# An antibody Fv against a cyanobacterial XRE-family regulator

The starting design is an antibody Fv that sits mainly on the N-terminal stretch of an XRE-family transcriptional regulator from Cyanophyceae. Every structure and outcome here is a computed prediction, with no laboratory measurement behind it.

Target sequence (possibly one domain): MDMLLERKPLIRWKLRELMARKRVSIRKLAELTGMHRNSINHLRDFDVLPQVGAETLEKLCRALQCTPSDLIEYIPEPEEEQI

Starting design: VH: QVQLQESGPGLVKPSETLSLTCTVSGGSSPGSIYVDGWIRQPPGKGLEWIGSITQSGTTYYNPSLKSRVTISVDTSKNQFSLKMNSMTAADTAVYYCARIELLEISSYSYYTHNSFVYWGQGTLVTVSS VL: QSALTQPPSVSGAPGQRVAISCTGSSANIGAGYYVHWYQQLPRTAPKLLIYGDSRRASGVPDRFSGSQSGTSASLVITGLQPEDEADYFCQSGDLRLYALVFGTGTKVTVL

In silico complex, binder last:
């Protein structure tokens, strides 16, 4: 496809940004969720929606005190400018 | 590691054509994907993307320069080049070659690294009579 | 009429925090193009500092951080050091221009 000008996917995974904003380390999130540090590191490295189920989302939201919309962002395609 | 070096004349007369070559050494890992490009910077001013070229020869040009720019690649020599016609004093700048290297296209990282990871040291091109 | 606008300069004392904005539009940052940041020390080539909005390039200290929201992006330097005195440029793709665009540049001065 267009290798130089490819845009982000419309659905974004924001775990990395949320952990940074809340200053929660991989070790701490693993502790809070009961998940292995390798699993947390793996999920954190995605920019796009990973394979994640409801249980994992619940654990992350509880640990980070957030909602799913803080972890998953939809960015609609731009419309042609009107003004 | 990957190293880029610009070569070409430092002085060009008005209305003439600038011709620069970038030689890439140190090579990327086999199977890596990259896009090479030219960026210029007038003295004391900001960066302007001129254009880029893929390994297969697909070109992308800054629309403000497109009518007078040609970028080409010679993969057998690990070189790519810039030609810019009708040079004027406004084209006096440091010209950089640079490389975008796509480290990974995977299930967990689907973004284009259209960031220039490797840069040459730059070459000043002065347009003067 | 640059597609990405940055403040011309910012300054701070050693140890302080400075932030550099990169203001774009719905045609570039707002269209979903990643923001990248480059540091350019005096009389040197630019160096990749932050890529993919928030990922640090190899060897870059964690006092540098990037973020993106809406049509804008920000580079933050905490614990400002004398060696951080440089020009900083953001970069994005632009859907309307079908081009890569650089920001206008910001000179960081360490007082």
């Amino acid at each position: 496809m267009d290798m130089l000008l490819e845009r982000k996917p419309l659905i974004r995974w924001k775990l990395r940004e949320l952990m940074a904003r809340k200053r929660v380390s991989i070790r701490k999130l693993a502790e809070l969720t009961g998940m292995h540090r390798n699993s947390i590191n793996h999920l954190r490295d995605f920019d796009v929606l990973p394979q994640v189920g409801a249980e994992t989302l619940e654990k992350l939201c509880r640990a980070l005190q957030c909602t799913p919309s803080d972890l998953i962002e939809y960015i609609p395609e731009p419309e042609e400018e009107q003004i | 590691q990957v190293q880029l070096q610009e070569s070409g004349p430092g002085l060009v007369k008005p209305s003439e054509t600038l011709s620069l070559t970038c030689t890439v050494s140190g090579g990327s890992s086999p199977g890596s994907i990259y896009v090479d490009g030219w960026i210029r910077q007038p003295p004391g001013k900001g960066l302007e993307w001129i254009g880029s070229i893929t390994q297969s020869g697909t070109t992308y040009y800054n629309p403000s320069l497109k009518s007078r720019v040609t970028i080409s690649v010679d993969t057998s020599k690990n070189q790519f080049s810039l030609k810019m016609n009708s040079m004027t004093a406004a084209d006096t700048a440091v010209y950089y070659c640079a490389r975008i290297e796509l480290l990974e296209i995977s299930s967990y990282s689907y973004y284009t690294h259209n960031s220039f990871v490797y840069w040459g040291q730059g070459t000043l091109v002065t347009v003067s009579s | 009429q640059s597609a990405l606008t940055q403040p011309p300069s910012v300054s701070g004392a050693p140890g302080q925090r400075v932030a550099i904005s990169c203001t774009g539009s719905s045609a570039n940052i707002g269209a979903g193009y990643y923001v990248h940041w480059y540091q350019q020390l005096p009389r040197t080539a630019p160096k990749l500092l932050i890529y993919g909005d928030s990922r640090r390039a190899s060897g870059v200290p964690d006092r540098f951080s990037g973020s993106q929201s809406g049509t804008s992006a920000s580079l933050v330097i905490t614990g400002l050091q004398p060696e951080d005195e440089a020009d900083y440029f953001c970069q994005s793709g632009d859907l309307r221009l079908y081009a890569l665009v650089f920001g206008t540049g910001t000179k960081v001065t360490v007082l």

Binder residues are marked HC (heavy chain) or LC (light chain) and numbered sequentially along each chain. HC W49, S52 and Y60 join LC L100 around target L4, while LC Y33 and Y98 cover target L5. LC CDR-L1 hydrogen-bonds to target R7 and K8 through its backbone. Salt bridges link LC D53 to target K8, and LC R55 to target D45 and D47.

Each mutant is made from, and compared with, the parent sequence, meaning the best design so far.

## 1. HC S52→I

Predicted affinity stays about level with HC S52→I. The CDR-H2 serine rests against target L4, whereas the more hydrophobic isoleucine only grazes it, and HC I33 loses contact with target M3. The swap is not kept.

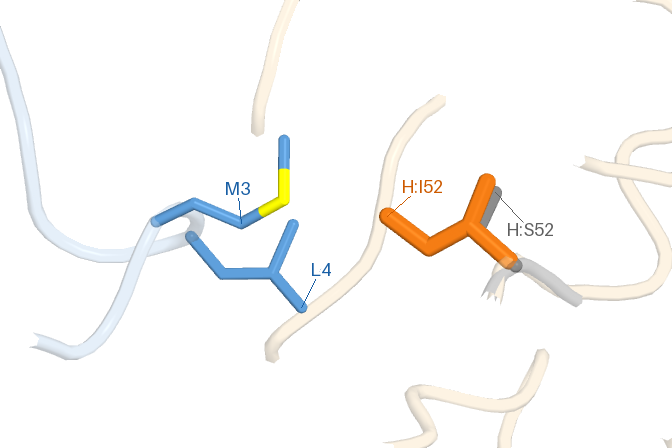
HC S52→I near target M3 and L4, with the old binder laid onto the new pose (old side chain gray, new orange, target blue). Only one of the repeated predictions is pictured each time, with dashes for its possible hydrogen bonds; the text follows the consensus of the predictions, so the two can differ.

## 2. LC L100→F

The calculation treats LC L100→F as roughly neutral. In CDR-L3, the ring keeps leucine's contact with target L4 and extends to L5, but HC I33 comes away from target M3. Gain and loss may cancel, and the parent sequence stands.

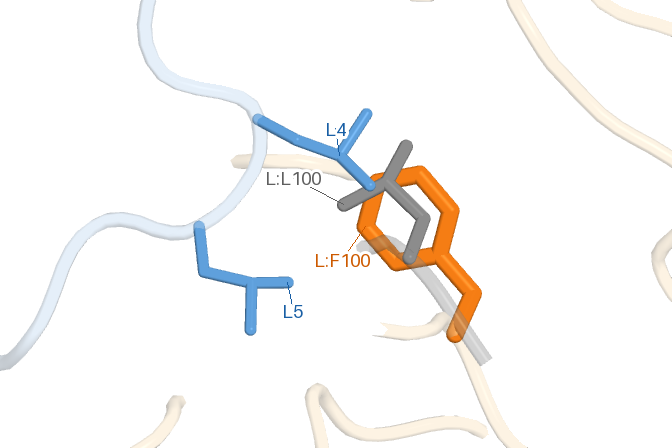
LC L100→F with target L4 and L5.

## 3. LC L95→V

LC L95→V is expected to make little difference. The CDR-L3 leucine leans on target P78, while the shorter valine only brushes target L5 and I83, which suggests that the proline contact contributes little. Leucine stays.

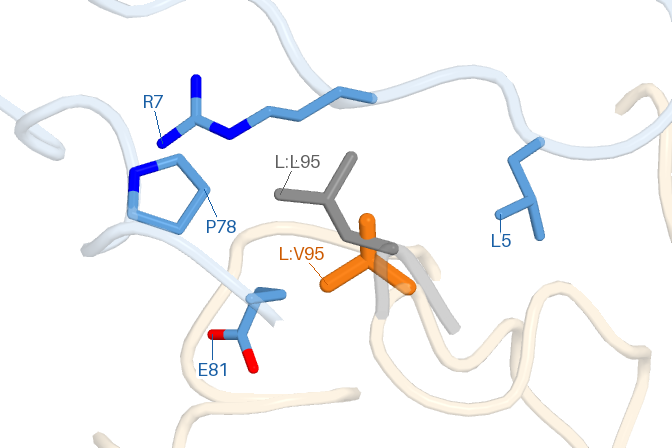
LC L95→V with target L5, R7, P78 and E81.

## 4. HC Y108→L / HC Y110→I / LC Y98→D

These three swaps leave predicted affinity about where it was. In CDR-H3, HC L108 retains the contact with target F46 and adds H42, while HC position 110 has no stable partner either way. LC D98 gives up tyrosine's hydrogen bond to target D2 and most of its packing. Opposing effects could be hidden here, and no swap is kept.

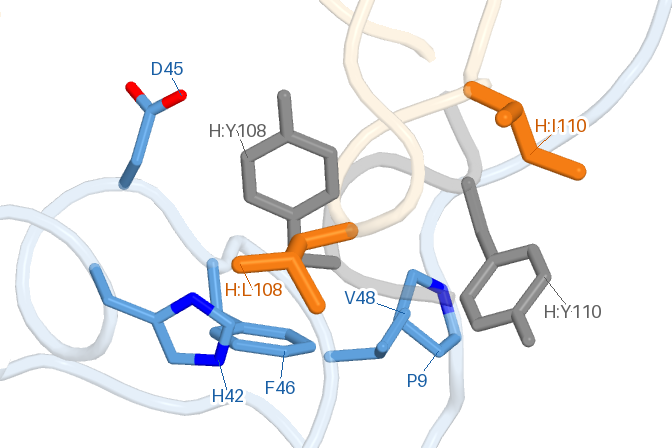
HC Y108→L / HC Y110→I with target P9, H42, D45, F46 and V48.

## 5. HC T54→I / HC N114→I / LC L95→I

The three isoleucines are neither favored nor disfavored by the calculation. HC I54 settles against target M3, which threonine only skimmed. HC I114 trades a hydrogen bond to the target L4 backbone for packing and a backbone hydrogen bond with target E6. LC I95 loses target P78. The parent sequence is unchanged.

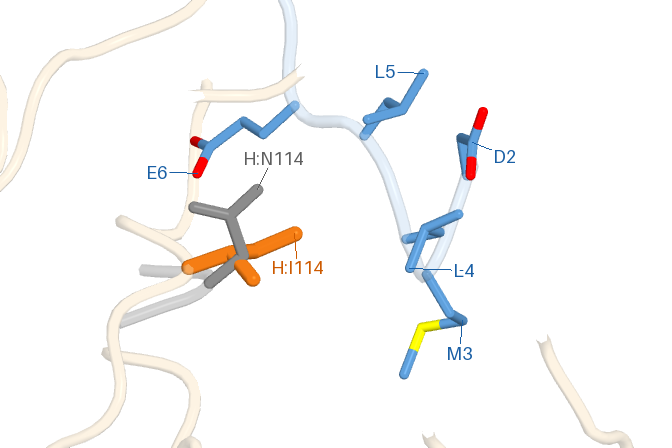
HC N114→I alongside target D2 through E6.

## 6. HC L102→R

Predicted affinity rises with HC L102→R, and the swap is carried forward. The CDR-H3 leucine has no lasting target contact, and arginine only just reaches target M3, so these contacts do not explain the gain.

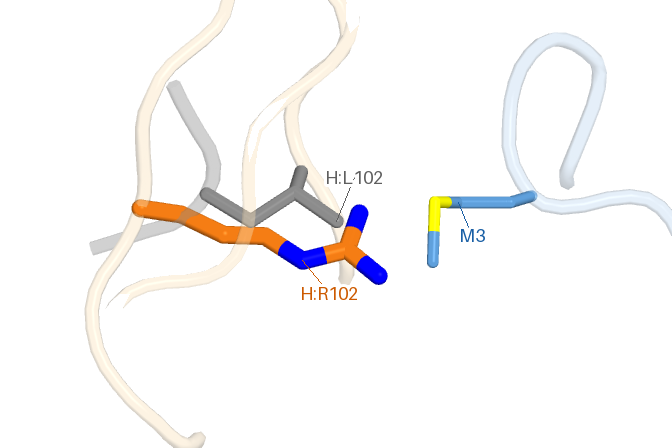
HC L102→R with target M3.

## 7. LC Y33→W / LC G93→N / LC Y98→F

This combination is expected to hurt badly. In the parent sequence, LC Y33 lies along target L5, E6 and R7, LC G93 is close to target L5, and LC Y98 hydrogen-bonds to target D2. The mutant cannot be placed reliably, so crowding near L5 and loss of that bond are only possible causes. It is dropped, with no single swap to blame.

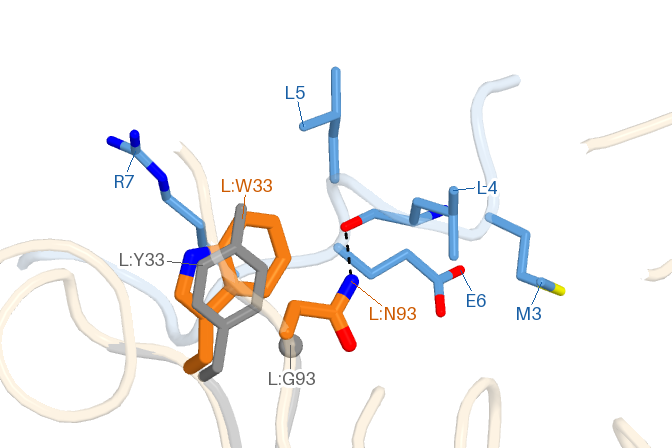
LC Y33→W / LC G93→N alongside target M3 through R7.

## 8. LC L95→I / LC A99→Y / LC L100→V

Predicted affinity falls with these CDR-L3 swaps. Beforehand, LC L100 presses against target L4, LC A99 grazes target L5, and LC L95 makes only glancing contacts. A bulky tyrosine and a shortened valine might spoil the fit around the target leucines, but the mutant's pose is too uncertain to tell. None is retained.

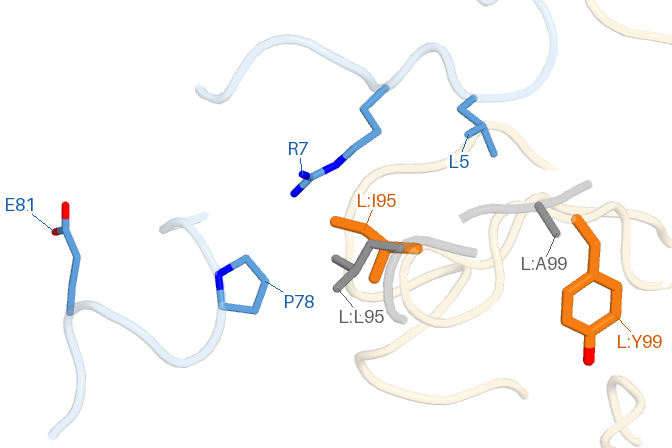
LC L95→I / LC A99→Y with target L5, R7, P78 and E81.

## 9. HC S52→I / LC S26→Y / LC Y33→F

The calculation favors this mutant, which becomes the parent sequence. In CDR-L1, LC Y26 lies against target P78 and Q82, where serine scarcely reached P78. LC F33 keeps target L5 and R7 but lets go of E6. HC position 52 shifts from target L4 to M3, which also gains contacts with HC Y60 and N114.

HC S52→I alone was neutral in mutant 1, hinting that the LC swaps or the combination matter, but their shares cannot be separated.

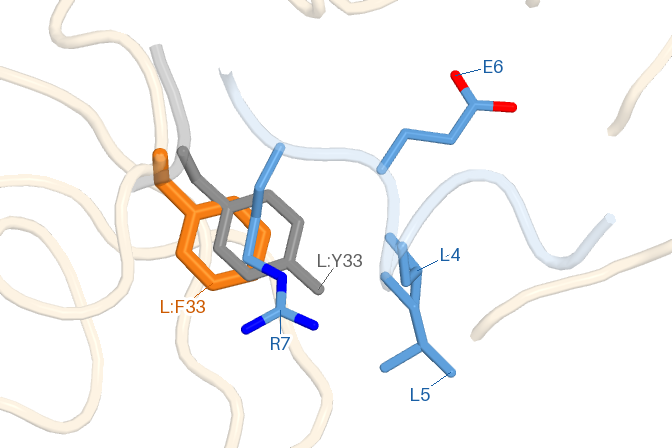
LC Y33→F alongside target L4 through R7.

## 10. HC T54→F / LC A27→S / LC Y34→N

Together these swaps make predicted affinity fall sharply. HC F54 gains packing against target D2 and M3, although other HC residues lose M3, and LC S27 keeps alanine's contact with target I83. LC N34 loses tyrosine's hydrogen bond to target D47 and most of its contact with target K8. Either disturbance could be responsible, and the mutant is set aside.

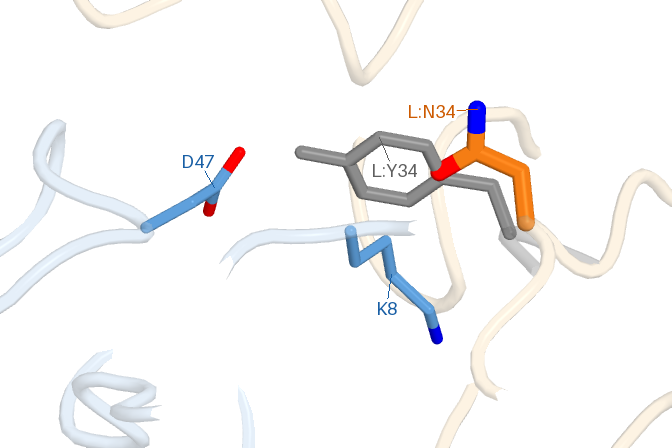
LC Y34→N with target K8 and D47.

## 11. LC Y34→R

On its own, LC Y34→R is strongly disfavored by the calculation. The CDR-L1 tyrosine offers a ring to target K8 and a hydrogen bond to target D47. Arginine yields no dependable pose, though it would plausibly put positive charge beside the lysine. Along with mutant 10, this suggests that the site suits tyrosine, which stays.

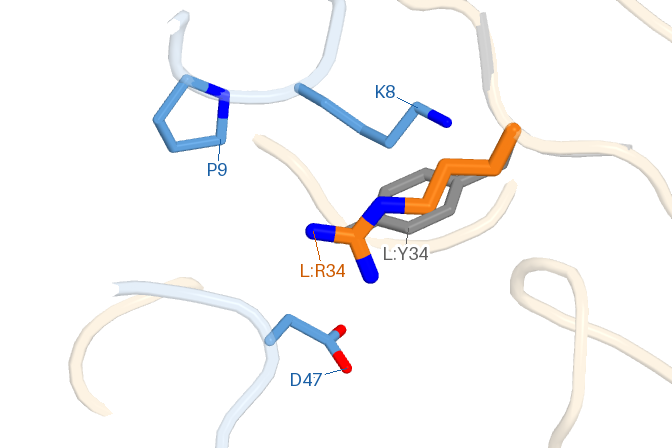
LC Y34→R laid onto the earlier design's pose, with target K8, P9 and D47.

## 12. LC S54→D

LC S54→D is expected to help greatly and joins the parent sequence. The CDR-L2 serine hydrogen-bonds to target R16 and also touches E17. Aspartate forms a salt bridge with R16, the likely source of the gain. Like-charge pairings of LC D53 with target E17 and LC R56 with target R44 also disappear, and the LC A31 backbone gains a hydrogen bond to target R7.

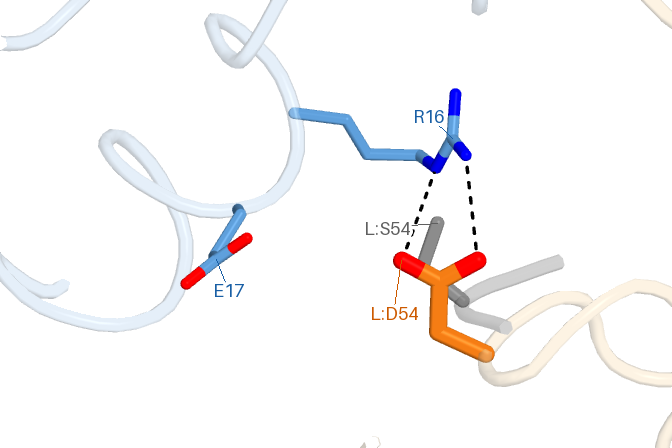
LC S54→D with target R16 and E17.

## 13. LC R55→Y

With LC R55→Y, predicted affinity falls steeply. This CDR-L2 arginine forms salt bridges with target D45 and D47 and hydrogen-bonds to the D45 backbone, despite lying near positive target R16. Tyrosine simply rests against R16. Pairing with the acids appears to outweigh the nearby repulsion, and arginine is retained.

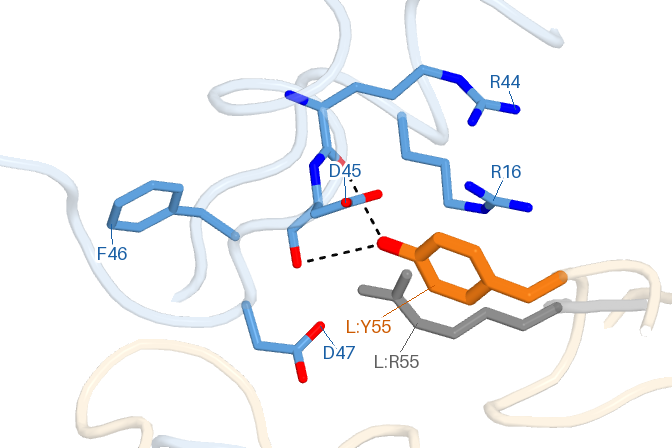
LC R55→Y with target R16 and R44 through D47.

## 14. LC G32→I

The calculation disfavors LC G32→I. The CDR-L1 backbone hydrogen bond with target K8 survives, and the side chain adds contacts with target R7, K8 and L10. However, neighboring LC A31 loses its hydrogen bond to target R7, so the bulk may unsettle the loop. Glycine stays.

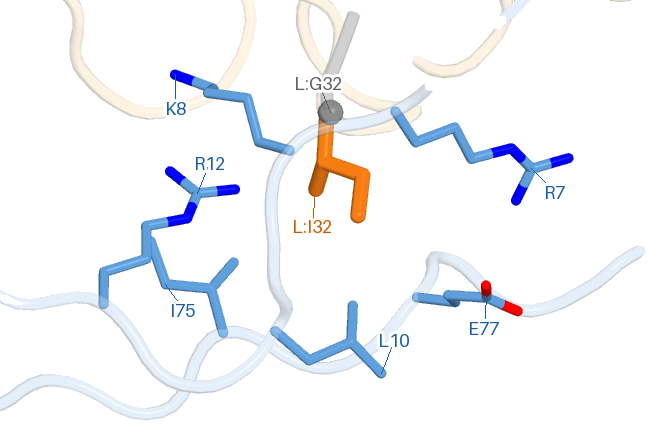
LC G32→I with target R7, K8, L10, R12, I75 and E77.

## 15. LC R96→Q

LC R96→Q is expected to hurt and is not adopted. The CDR-L3 arginine lies against target I83, whereas glutamine finds no consistent partner. LC Y26 also loses target P78 and Q82, suggesting that the long arginine helps hold the target's C-terminal stretch in place.

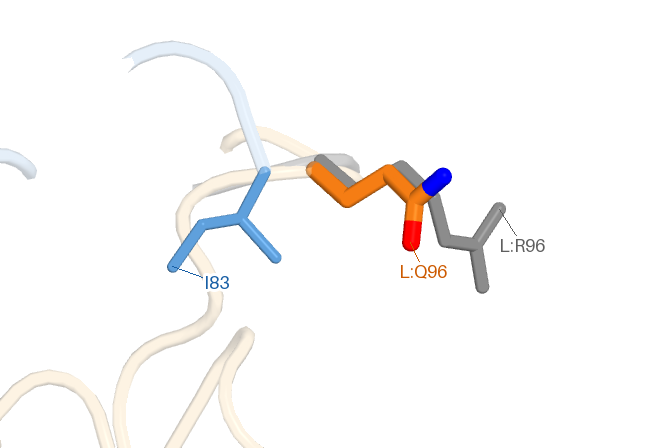
LC R96→Q with target I83.

## 16. LC G32→Y

A large fall in predicted affinity follows LC G32→Y. Tyrosine preserves glycine's backbone hydrogen bond with target K8, touches target K8, R12 and I75 through P78, and hydrogen-bonds to the P76 backbone. LC L95 loses target I83, but the contacts hardly explain so large a penalty. As with isoleucine, making room for a side chain may cost more than it returns. The swap is discarded.

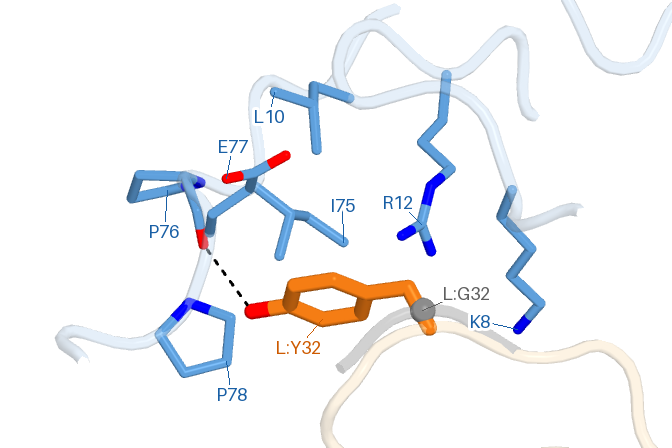
LC G32→Y with target K8, L10, R12 and I75 through P78.

## The resulting design and what the target wants

The best design is mutant 12, carrying HC S52→I / HC L102→R / LC S26→Y / LC Y33→F / LC S54→D. Its predicted affinity is far above that of the start, and its interface is modelled with confidence.

Final sequence: VH: QVQLQESGPGLVKPSETLSLTCTVSGGSSPGSIYVDGWIRQPPGKGLEWIGIITQSGTTYYNPSLKSRVTISVDTSKNQFSLKMNSMTAADTAVYYCARIERLEISSYSYYTHNSFVYWGQGTLVTVSS VL: QSALTQPPSVSGAPGQRVAISCTGSYANIGAGFYVHWYQQLPRTAPKLLIYGDDRRASGVPDRFSGSQSGTSASLVITGLQPEDEADYFCQSGDLRLYALVFGTGTKVTVL

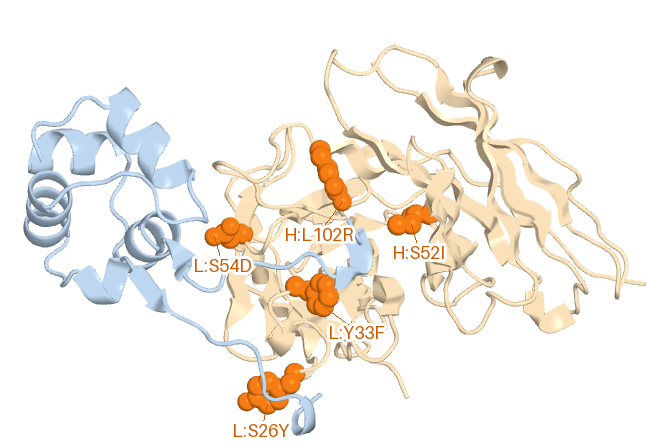
The whole final complex, with the target pale blue, the binder pale orange and side chains that differ from the start as orange spheres.

The predictions most clearly favor matched charges in CDR-L2: aspartate at LC 54 for target R16, and arginine at LC 55 for target D45 and D47. LC D53 pairs with target K8, though it was never varied. Arginine is also favored at HC 102, where the final model shows a salt bridge to target E6.

Around target K8, the favored residues are tyrosine at LC 34 and glycine at LC 32. Target M3, L4 and L5 meet a hydrophobic and aromatic surface that includes HC I52 and Y60 and LC F33, Y98 and L100. LC Y26 and R96 cover the C-terminal stretch. Support for HC I52, LC Y26 and LC F33 applies only to the three as a set.

The calculation tolerates valine at LC 95 and phenylalanine at LC 100 without rewarding them. It argues against bulk at LC 32, replacing LC Y34, R55 or R96, and the combined LC swaps tried around target L4 and L5. Extra contacts alone are a poor guide to predicted affinity on this surface.